# Fitting a minibinder to an archaeal proteasome assembly chaperone

How does a binder grip a surface that mixes oily side chains with bare peptide backbone? This site, on an archaeal proteasome assembly chaperone family protein, has glycine-rich loops, a hydrophobic patch and charged helices, each calling for different chemistry. All structures here are models, and all outcomes are predicted from them rather than measured.

Target: MSQTELKLDKEPGVENPLFIEGLAGIGHIGRNCVSYLADNLEAEKIGEIHSHHFPPYTIVDDGKKVEMIKNNIYQLQRDEGRDIILLEGNAQASNPEGHYDIAEVILDFIEDLEADEILTIGGYGTGDVVEEPDVFGAVTDEDQREIYEEFLEFDHEVGQIVGVSGLLVSMGRERGIKGVCILGETPGFLLSDPKSTEAVLQTLEKILEVDLDYSDLDEKVQESQEVLKKLQNLKQSQSPDQDSQGGSDLGYIG

Starting binder: HLTPKEVQEKKEKLAFLYLASGFLKAQIKEDKGDDEITPEQIEIIQQNYINQKMKVINELIASAQ

Co-folded model of the target and the binder:
Amino acid sequence: MSQTELKLDKEPGVENPLFIEGLAGIGHIGRNCVSYLADNLEAEKIGEIHSHHFPPYTIVDDGKKVEMIKNNIYQLQRDEGRDIILLEGNAQASNPEGHYDIAEVILDFIEDLEADEILTIGGYGTGDVVEEPDVFGAVTDEDQREIYEEFLEFDHEVGQIVGVSGLLVSMGRERGIKGVCILGETPGFLLSDPKSTEAVLQTLEKILEVDLDYSDLDEKVQESQEVLKKLQNLKQSQSPDQDSQGGSDLGYIG
Amino acid sequence: HLTPKEVQEKKEKLAFLYLASGFLKAQIKEDKGDDEITPEQIEIIQQNYINQKMKVINELIASAQ
């Protein structure tokens, strides 16, 4: 009996696809980016990942139906450009061995597809206010850096990438699969960061050469800008400049 | 080894992170049952916040040597 199962409901129709992964993580950026891609590009859901390493709870949806926690797999067959497999979801292993077990199952699937490149999407938390998020890159190979240097910022201080997203790329390299980690800059203490999500989606739009409709994200981005303004005012109230400490509404947040 | 200016900047960042904890606590307390925000997501963000504080603290400790 397998502790981790990748179950396909449909045979994949893609050939030599690009594999893109976005799971729950810092700023919720990875999952929200890939879910947005799947919806916007009308990708077809073809399977799910279940694992005994996920926490033991059940989701009750809006229709009052129960579901196991899971991650979702989609395919996108394209007339122009490479076919794509998308993996997105909110499920994460609750223990270290689970992360490795899940990564191995995903990598077996990637190899079966003859996918030769993995892109993982996440967030990098700076611990500071971020007004115009950068989109950082980390690669397995110098060839990948040369390709992605046009789209991603490589001058950054990211030292580690925790969880399945990092493991897919590093363990994938050991199997001869090239990879790129794509990380949206974020403060790191927001449960969701739609502005960084938008920055990453705009970068993916260029990388994949697709057109995305951002209208469903606009309201969330505006709300996040209000949060950032509050944080900026709070930061200014700490200044030793006595003129800048007065009159702020930030003392009312708490 | 940090310069005095860098030490002051690190101290100010640490103070800001302590103030930002109120934002994090408020977001968690406003549990709306949103399907996009799961217990795992909350735990990831709480741990990242702790890690950011510890990073600054450790840098200040190393500078004191």
């Amino acid at each position: 009996m397998s502790q981790t199962e990748l179950k396909l409901d449909k045979e994949p129709g893609v050939e030599n696809p690009l594999f893109i992964e976005g799971l729950a993580g810092i700023g919720h950026i990875g999952r929200n980016c890939v879910s947005y891609l799947a919806d916007n590009l009308e990708a077809e859901k073809i399977g799910e990942i279940h694992s005994h390493h996920f926490p033991p709870y059940t989701i009750v949806d809006d229709g009052k139906k129960v579901e196991m926690i899971k991650n979702n797999i989609y395919q996108l067959q394209r007339d122009e450009g490479r076919d794509i497999i998308l993996l997105e979801g909110n499920a994460q292993a609750s223990n270290p061995e689970g992360h490795y077990d899940i990564a191995e199952v995903i990598l077996d699937f990637i190899e079966d597809l003859e996918a030769d490149e993995i892109l993982t999407i996440g967030g990098y938390g700076t611990g500071d206010v971020v007004e115009e998020p950068d989109v950082f890159g980390a690669v397995t190979d110098e060839d990948q850096r040369e390709i992605y240097e046009e789209f991603l910022e490589f001058d950054h201080e990211v030292g580690q990438i925790v969880g399945v997203s990092g493991l897919l790329v590093s363990m994938g390299r050991e199997r001869g699969i090239k990879g790129v980690c794509i990380l949206g800059e974020t403060p790191g203490f927001l449960l969701s960061d739609p502005k960084s999500t938008e920055a990453v989606l705009q970068t993916l739009e260029k990388i994949l050469e697709v057109d995305l409709d951002y209208s469903d994200l606009d309201e969330k981005v505006q709300e996040s800008q209000e949060v950032l303004k509050k944080l900026q005012n709070l930061k200014q109230s700490q200044s030793p400049d006595q003129d800048s400490q007065g009159g702020s509404d930030l003392g009312y947040i708490g | 080894h940090l310069t005095p200016k860098e030490v002051q900047e690190k101290k100010e960042k640490l103070a800001f992170l302590y103030l930002a904890s109120g934002f994090l606590k408020a977001q968690i307390k406003e549990d709306k049952g949103d399907d996009e925000i799961t217990p795992e997501q909350i735990e990831i963000i709480q741990q990242n916040y702790i890690n950011q504080k510890m990073k600054v603290i450790n840098e200040l400790i190393a500078s004191a040597q």

The binder's two helices are joined by a loop. Each mutant is made from and compared with the working design, the best so far.

## I42V+N48T

Q: What follows from placing two small, branched residues in helix 2?

A: Computed binding goes down. Binder I42 grazes target L191, while binder N48 rests against target I26 and hydrogen-bonds to the G188 backbone. Threonine may miss that bond, but the mutant cannot be placed reliably.

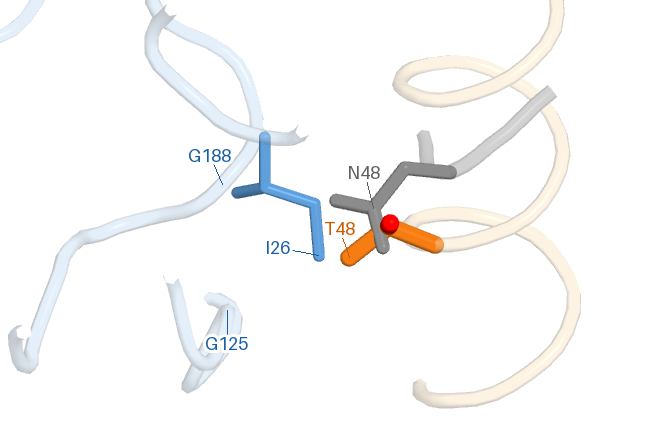
N48T near target I26, G125 and G188, with the old side chain gray, the new orange and the target blue. Throughout, dashed lines are the polar contacts of just the one model drawn; only those that persist from model to model count as bonds in the text.

## T38Y+Q52H

Q: How do rings fare in the loop and helix 2?

A: The pair sends computed binding down. Beforehand, binder T38 touches target N90, and binder Q52 hydrogen-bonds to the target's G125 backbone. Rings may fit poorly, though no dependable model confirms it.

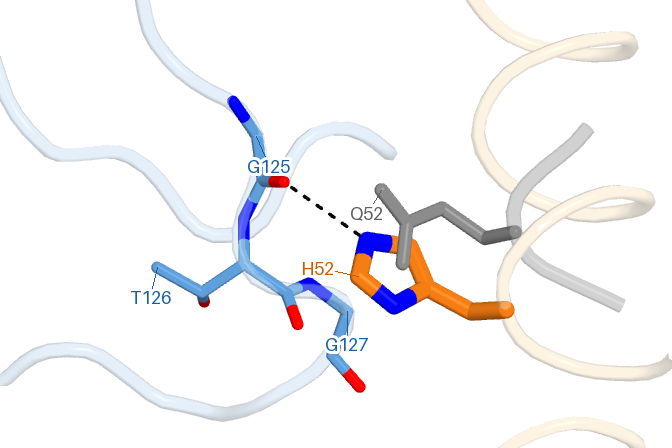
Q52H beside target G125, T126 and G127.

## N48F

Q: What if phenylalanine alone replaces this amide?

A: Computed binding holds about level. The ring keeps target I26 and lies along G125, G127 and G188, while binder positions 48 and 52 lose their bonds to target backbone. Added packing may offset that loss. N48 stays.

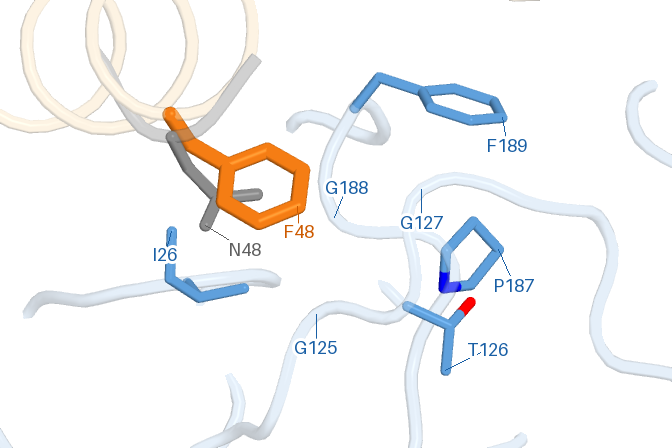
N48F among target I26, G125, G127 and G188.

## T38S+Q52K

Q: What comes of serine in the loop and lysine in helix 2?

A: Computed binding goes down sharply. The mutant has no trustworthy placement. A charge replacing the amide that bonds to target G125 could be costly, but T38S may contribute.

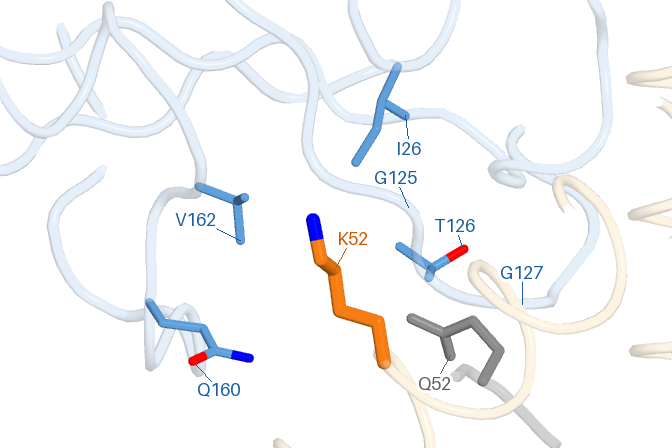
Q52K overlaid on the earlier design's pose, near target G125, T126 and G127.

## K13A+L24R

Q: How does helix 1 respond to losing one charge and gaining another?

A: Computed binding drops steeply. Alanine cannot reproduce binder K13's side-chain bond to the target's T126 backbone, and arginine replaces a leucine bordering hydrophobic target F189 and L191. Either could hurt; the new arrangement is uncertain.

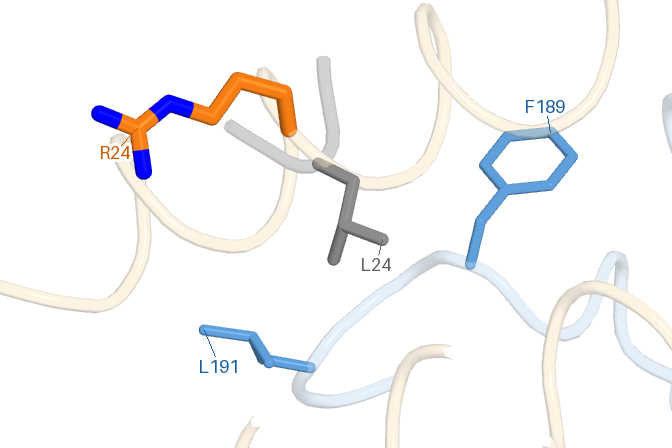
L24R overlaid on the earlier design's pose, beside target F189 and L191.

## I45T

Q: What does a smaller, more polar residue do midway along helix 2?

A: Computed binding goes up greatly, and this becomes the working design. Threonine keeps isoleucine's contacts with target F189 and L191 but releases I26, while binder N48 settles against target G188. Relief of crowding is plausible, though the contacts hardly explain so large a gain.

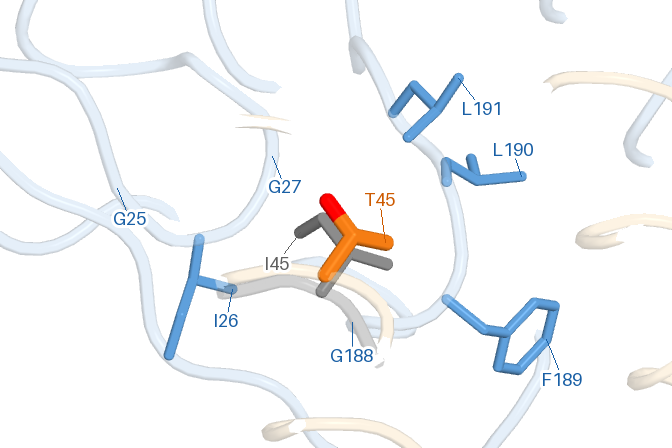
I45T among target I26, G188, F189 and L191.

## Q41L+I44Q

Q: What if polar and hydrophobic character trade places in helix 2?

A: Computed binding goes far down, and no reliable complex emerges. Leucine cannot make binder Q41's hydrogen bond to the target's G25 backbone, and glutamine may poorly replace binder I44 against target A24, G25 and I26.

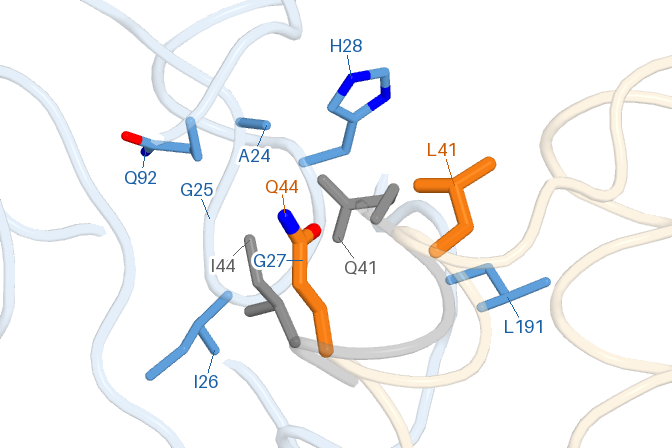
Q41L+I44Q overlaid on the earlier design's pose, near target A24, G25, I26 and H28.

## A15H+Q41S

Q: How about histidine in helix 1 with serine in helix 2?

A: The result is a large fall in computed binding. Binder position 15 trades a backbone hydrogen bond with target Q238 for packing. Binder S41 loses the bond to target G25 and only brushes H28, suggesting that serine is too short, though neither mutation is isolated.

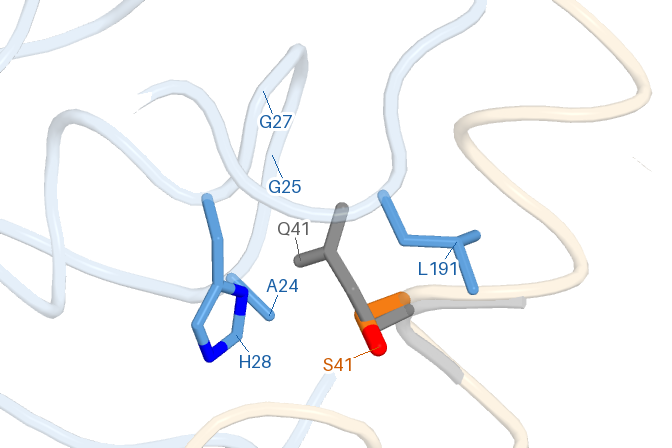
Q41S near target G25, H28 and L191.

## N48F+Q52K

Q: What happens when these two earlier mutations meet?

A: Down goes computed binding, by a wide margin. Binder F48 spreads over the target loops, but K52 loses glutamine's bonds to target G125 and P187. Binder K13 and Q27 also lose bonds, to target T126 and F189. Since N48F was neutral in the starting design, lysine is the likelier cause.

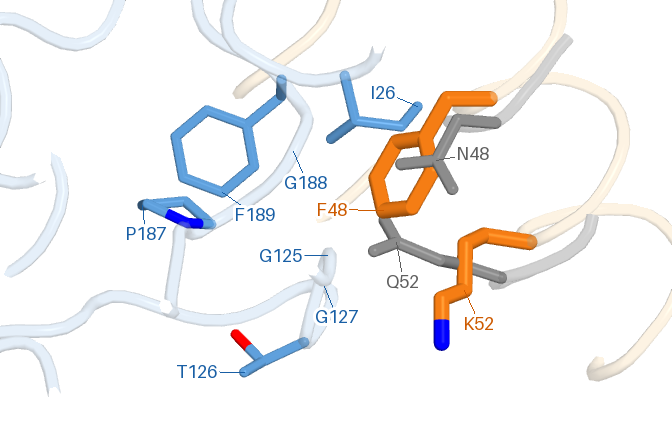
N48F+Q52K beside target I26, G125, P187 and G188.

## E40Q+Y49L

Q: What does removing a charge and a ring from helix 2 do?

A: Computed binding goes up, and both mutations carry forward. Binder Q40 hydrogen-bonds to the target's Q92 backbone, whereas glutamate bonded to target Y57. Binder L49 rests on target F189, which tyrosine scarcely met. Either the new bond or the closer hydrophobic fit could be responsible.

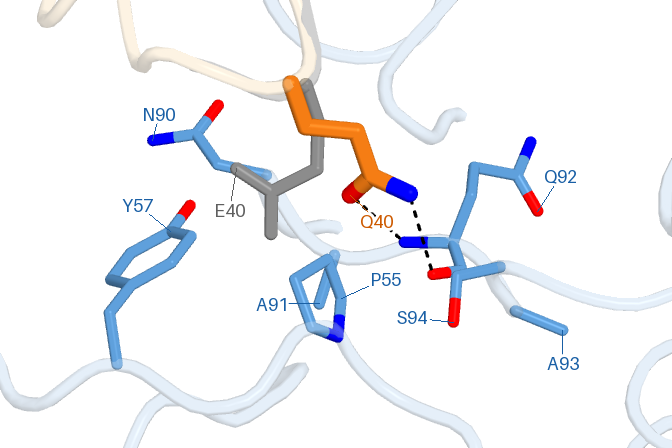
E40Q near target P55, Y57 and Q92.

## N48M+Q52I

Q: What if both amides become hydrophobic?

A: Computed binding is essentially unchanged, so the working design stands. Bonds to target backbone give way to packing: binder M48 meets target I26, G125 and G188, and binder I52 covers target G125 through G127. This, with a new salt bridge from binder K13 to target D128, may compensate.

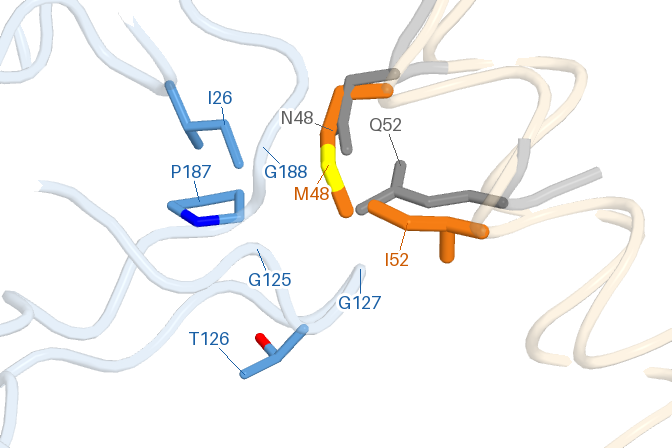
N48M+Q52I against target I26, G125, G127 and G188.

## E36D+Q41Y

Q: How does a shorter loop acid combine with tyrosine at 41?

A: Together they take computed binding down. Binder D36 trades glutamate's hydrogen bond to target N90 for a salt bridge with R31, and binder Y41 bonds to target backbone at G27, H28, L190 and L191. However, binder Q27, T38 and I42 lose packing, so the ring may displace its neighbors.

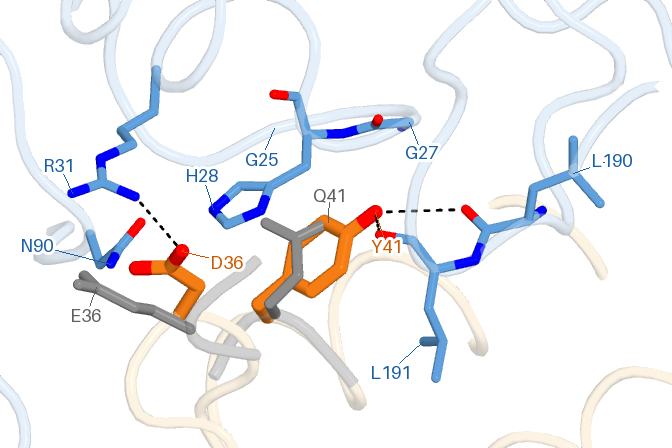
E36D+Q41Y near target H28, R31, N90 and L191.

## E36D+I42Y

Q: And the same acid with tyrosine at 42?

A: Computed binding goes up, and the pair joins the working design. Binder D36 forms a salt bridge with target R31 while its backbone bonds to N90. Binder Y42, like isoleucine, leans on target L191, which binder I28 now also reaches. Leaving binder Q41 intact may let the salt bridge pay off, though Y42 could contribute.

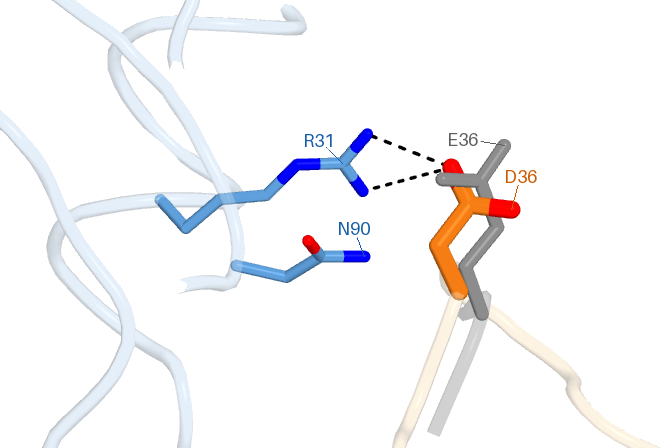
E36D beside target R31 and N90.

## L17F+F23Y

Q: What do an extra ring and a hydroxyl bring to helix 1?

A: Computed binding hardly moves, and neither is kept. Binder position 17 still meets target G127. Binder Y23 retains target F189, V227 and L231 but loses L190, so largely preserved packing may explain the tie.

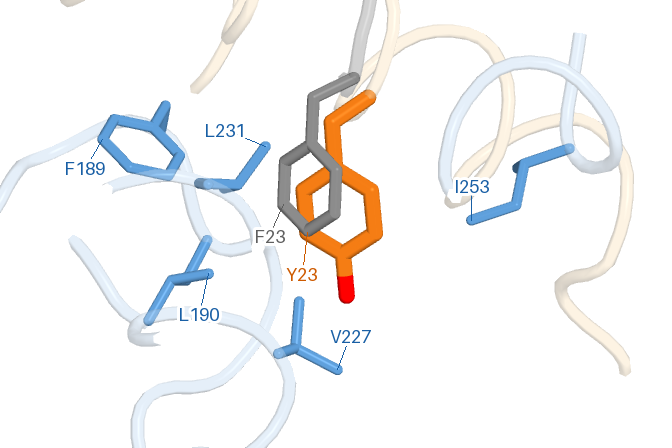
F23Y among target F189, L190, V227 and L231.

## E12K+D36L

Q: What follows from replacing acids in helix 1 and the loop?

A: This mutant's computed binding goes down. Binder position 12 touches target P240 either way, but binder L36 loses the salt bridge to target R31 and the bond to N90, making D36L the likelier cause.

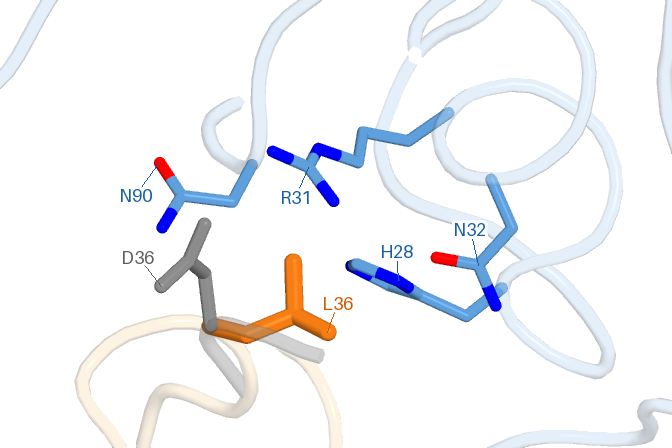
D36L near target H28, R31 and N90.

## E36D+E40Q+I42Y+I45T+Y49L

The best design overall carries these mutations, and its computed binding is far above the start's.

Final binder: HLTPKEVQEKKEKLAFLYLASGFLKAQIKEDKGDDDITPQQYEITQQNLINQKMKVINELIASAQ

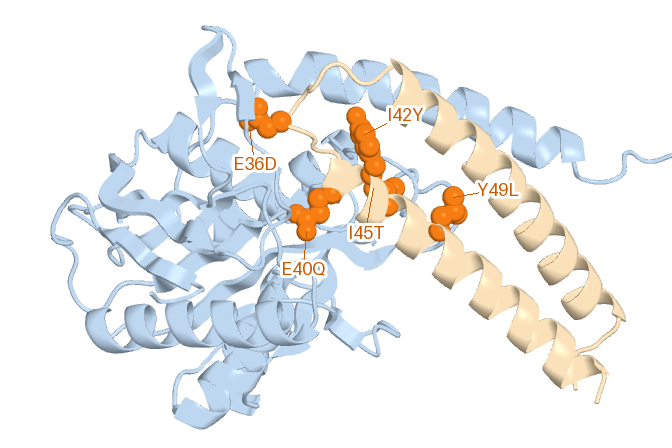
The whole final complex, with the target pale blue, the binder pale orange and mutated side chains as orange spheres.

## What this target wants

The predictions favor hydrophobic cover for target F189, L191 and the neighboring helix, supplied by binder F16, L19, F23, Y42 and L49, with threonine preferred to isoleucine at 45. They favor neutral amides at binder 27, 40 and 41 for bonding to target backbone, and aspartate at 36 facing target R31. Binder 48 and 52 accept either amides or the methionine and isoleucine pair.

The models disfavor mutants that replace binder Q41, put lysine at 52, make 36 hydrophobic or combine K13A+L24R, although each of these warnings rests on paired mutations.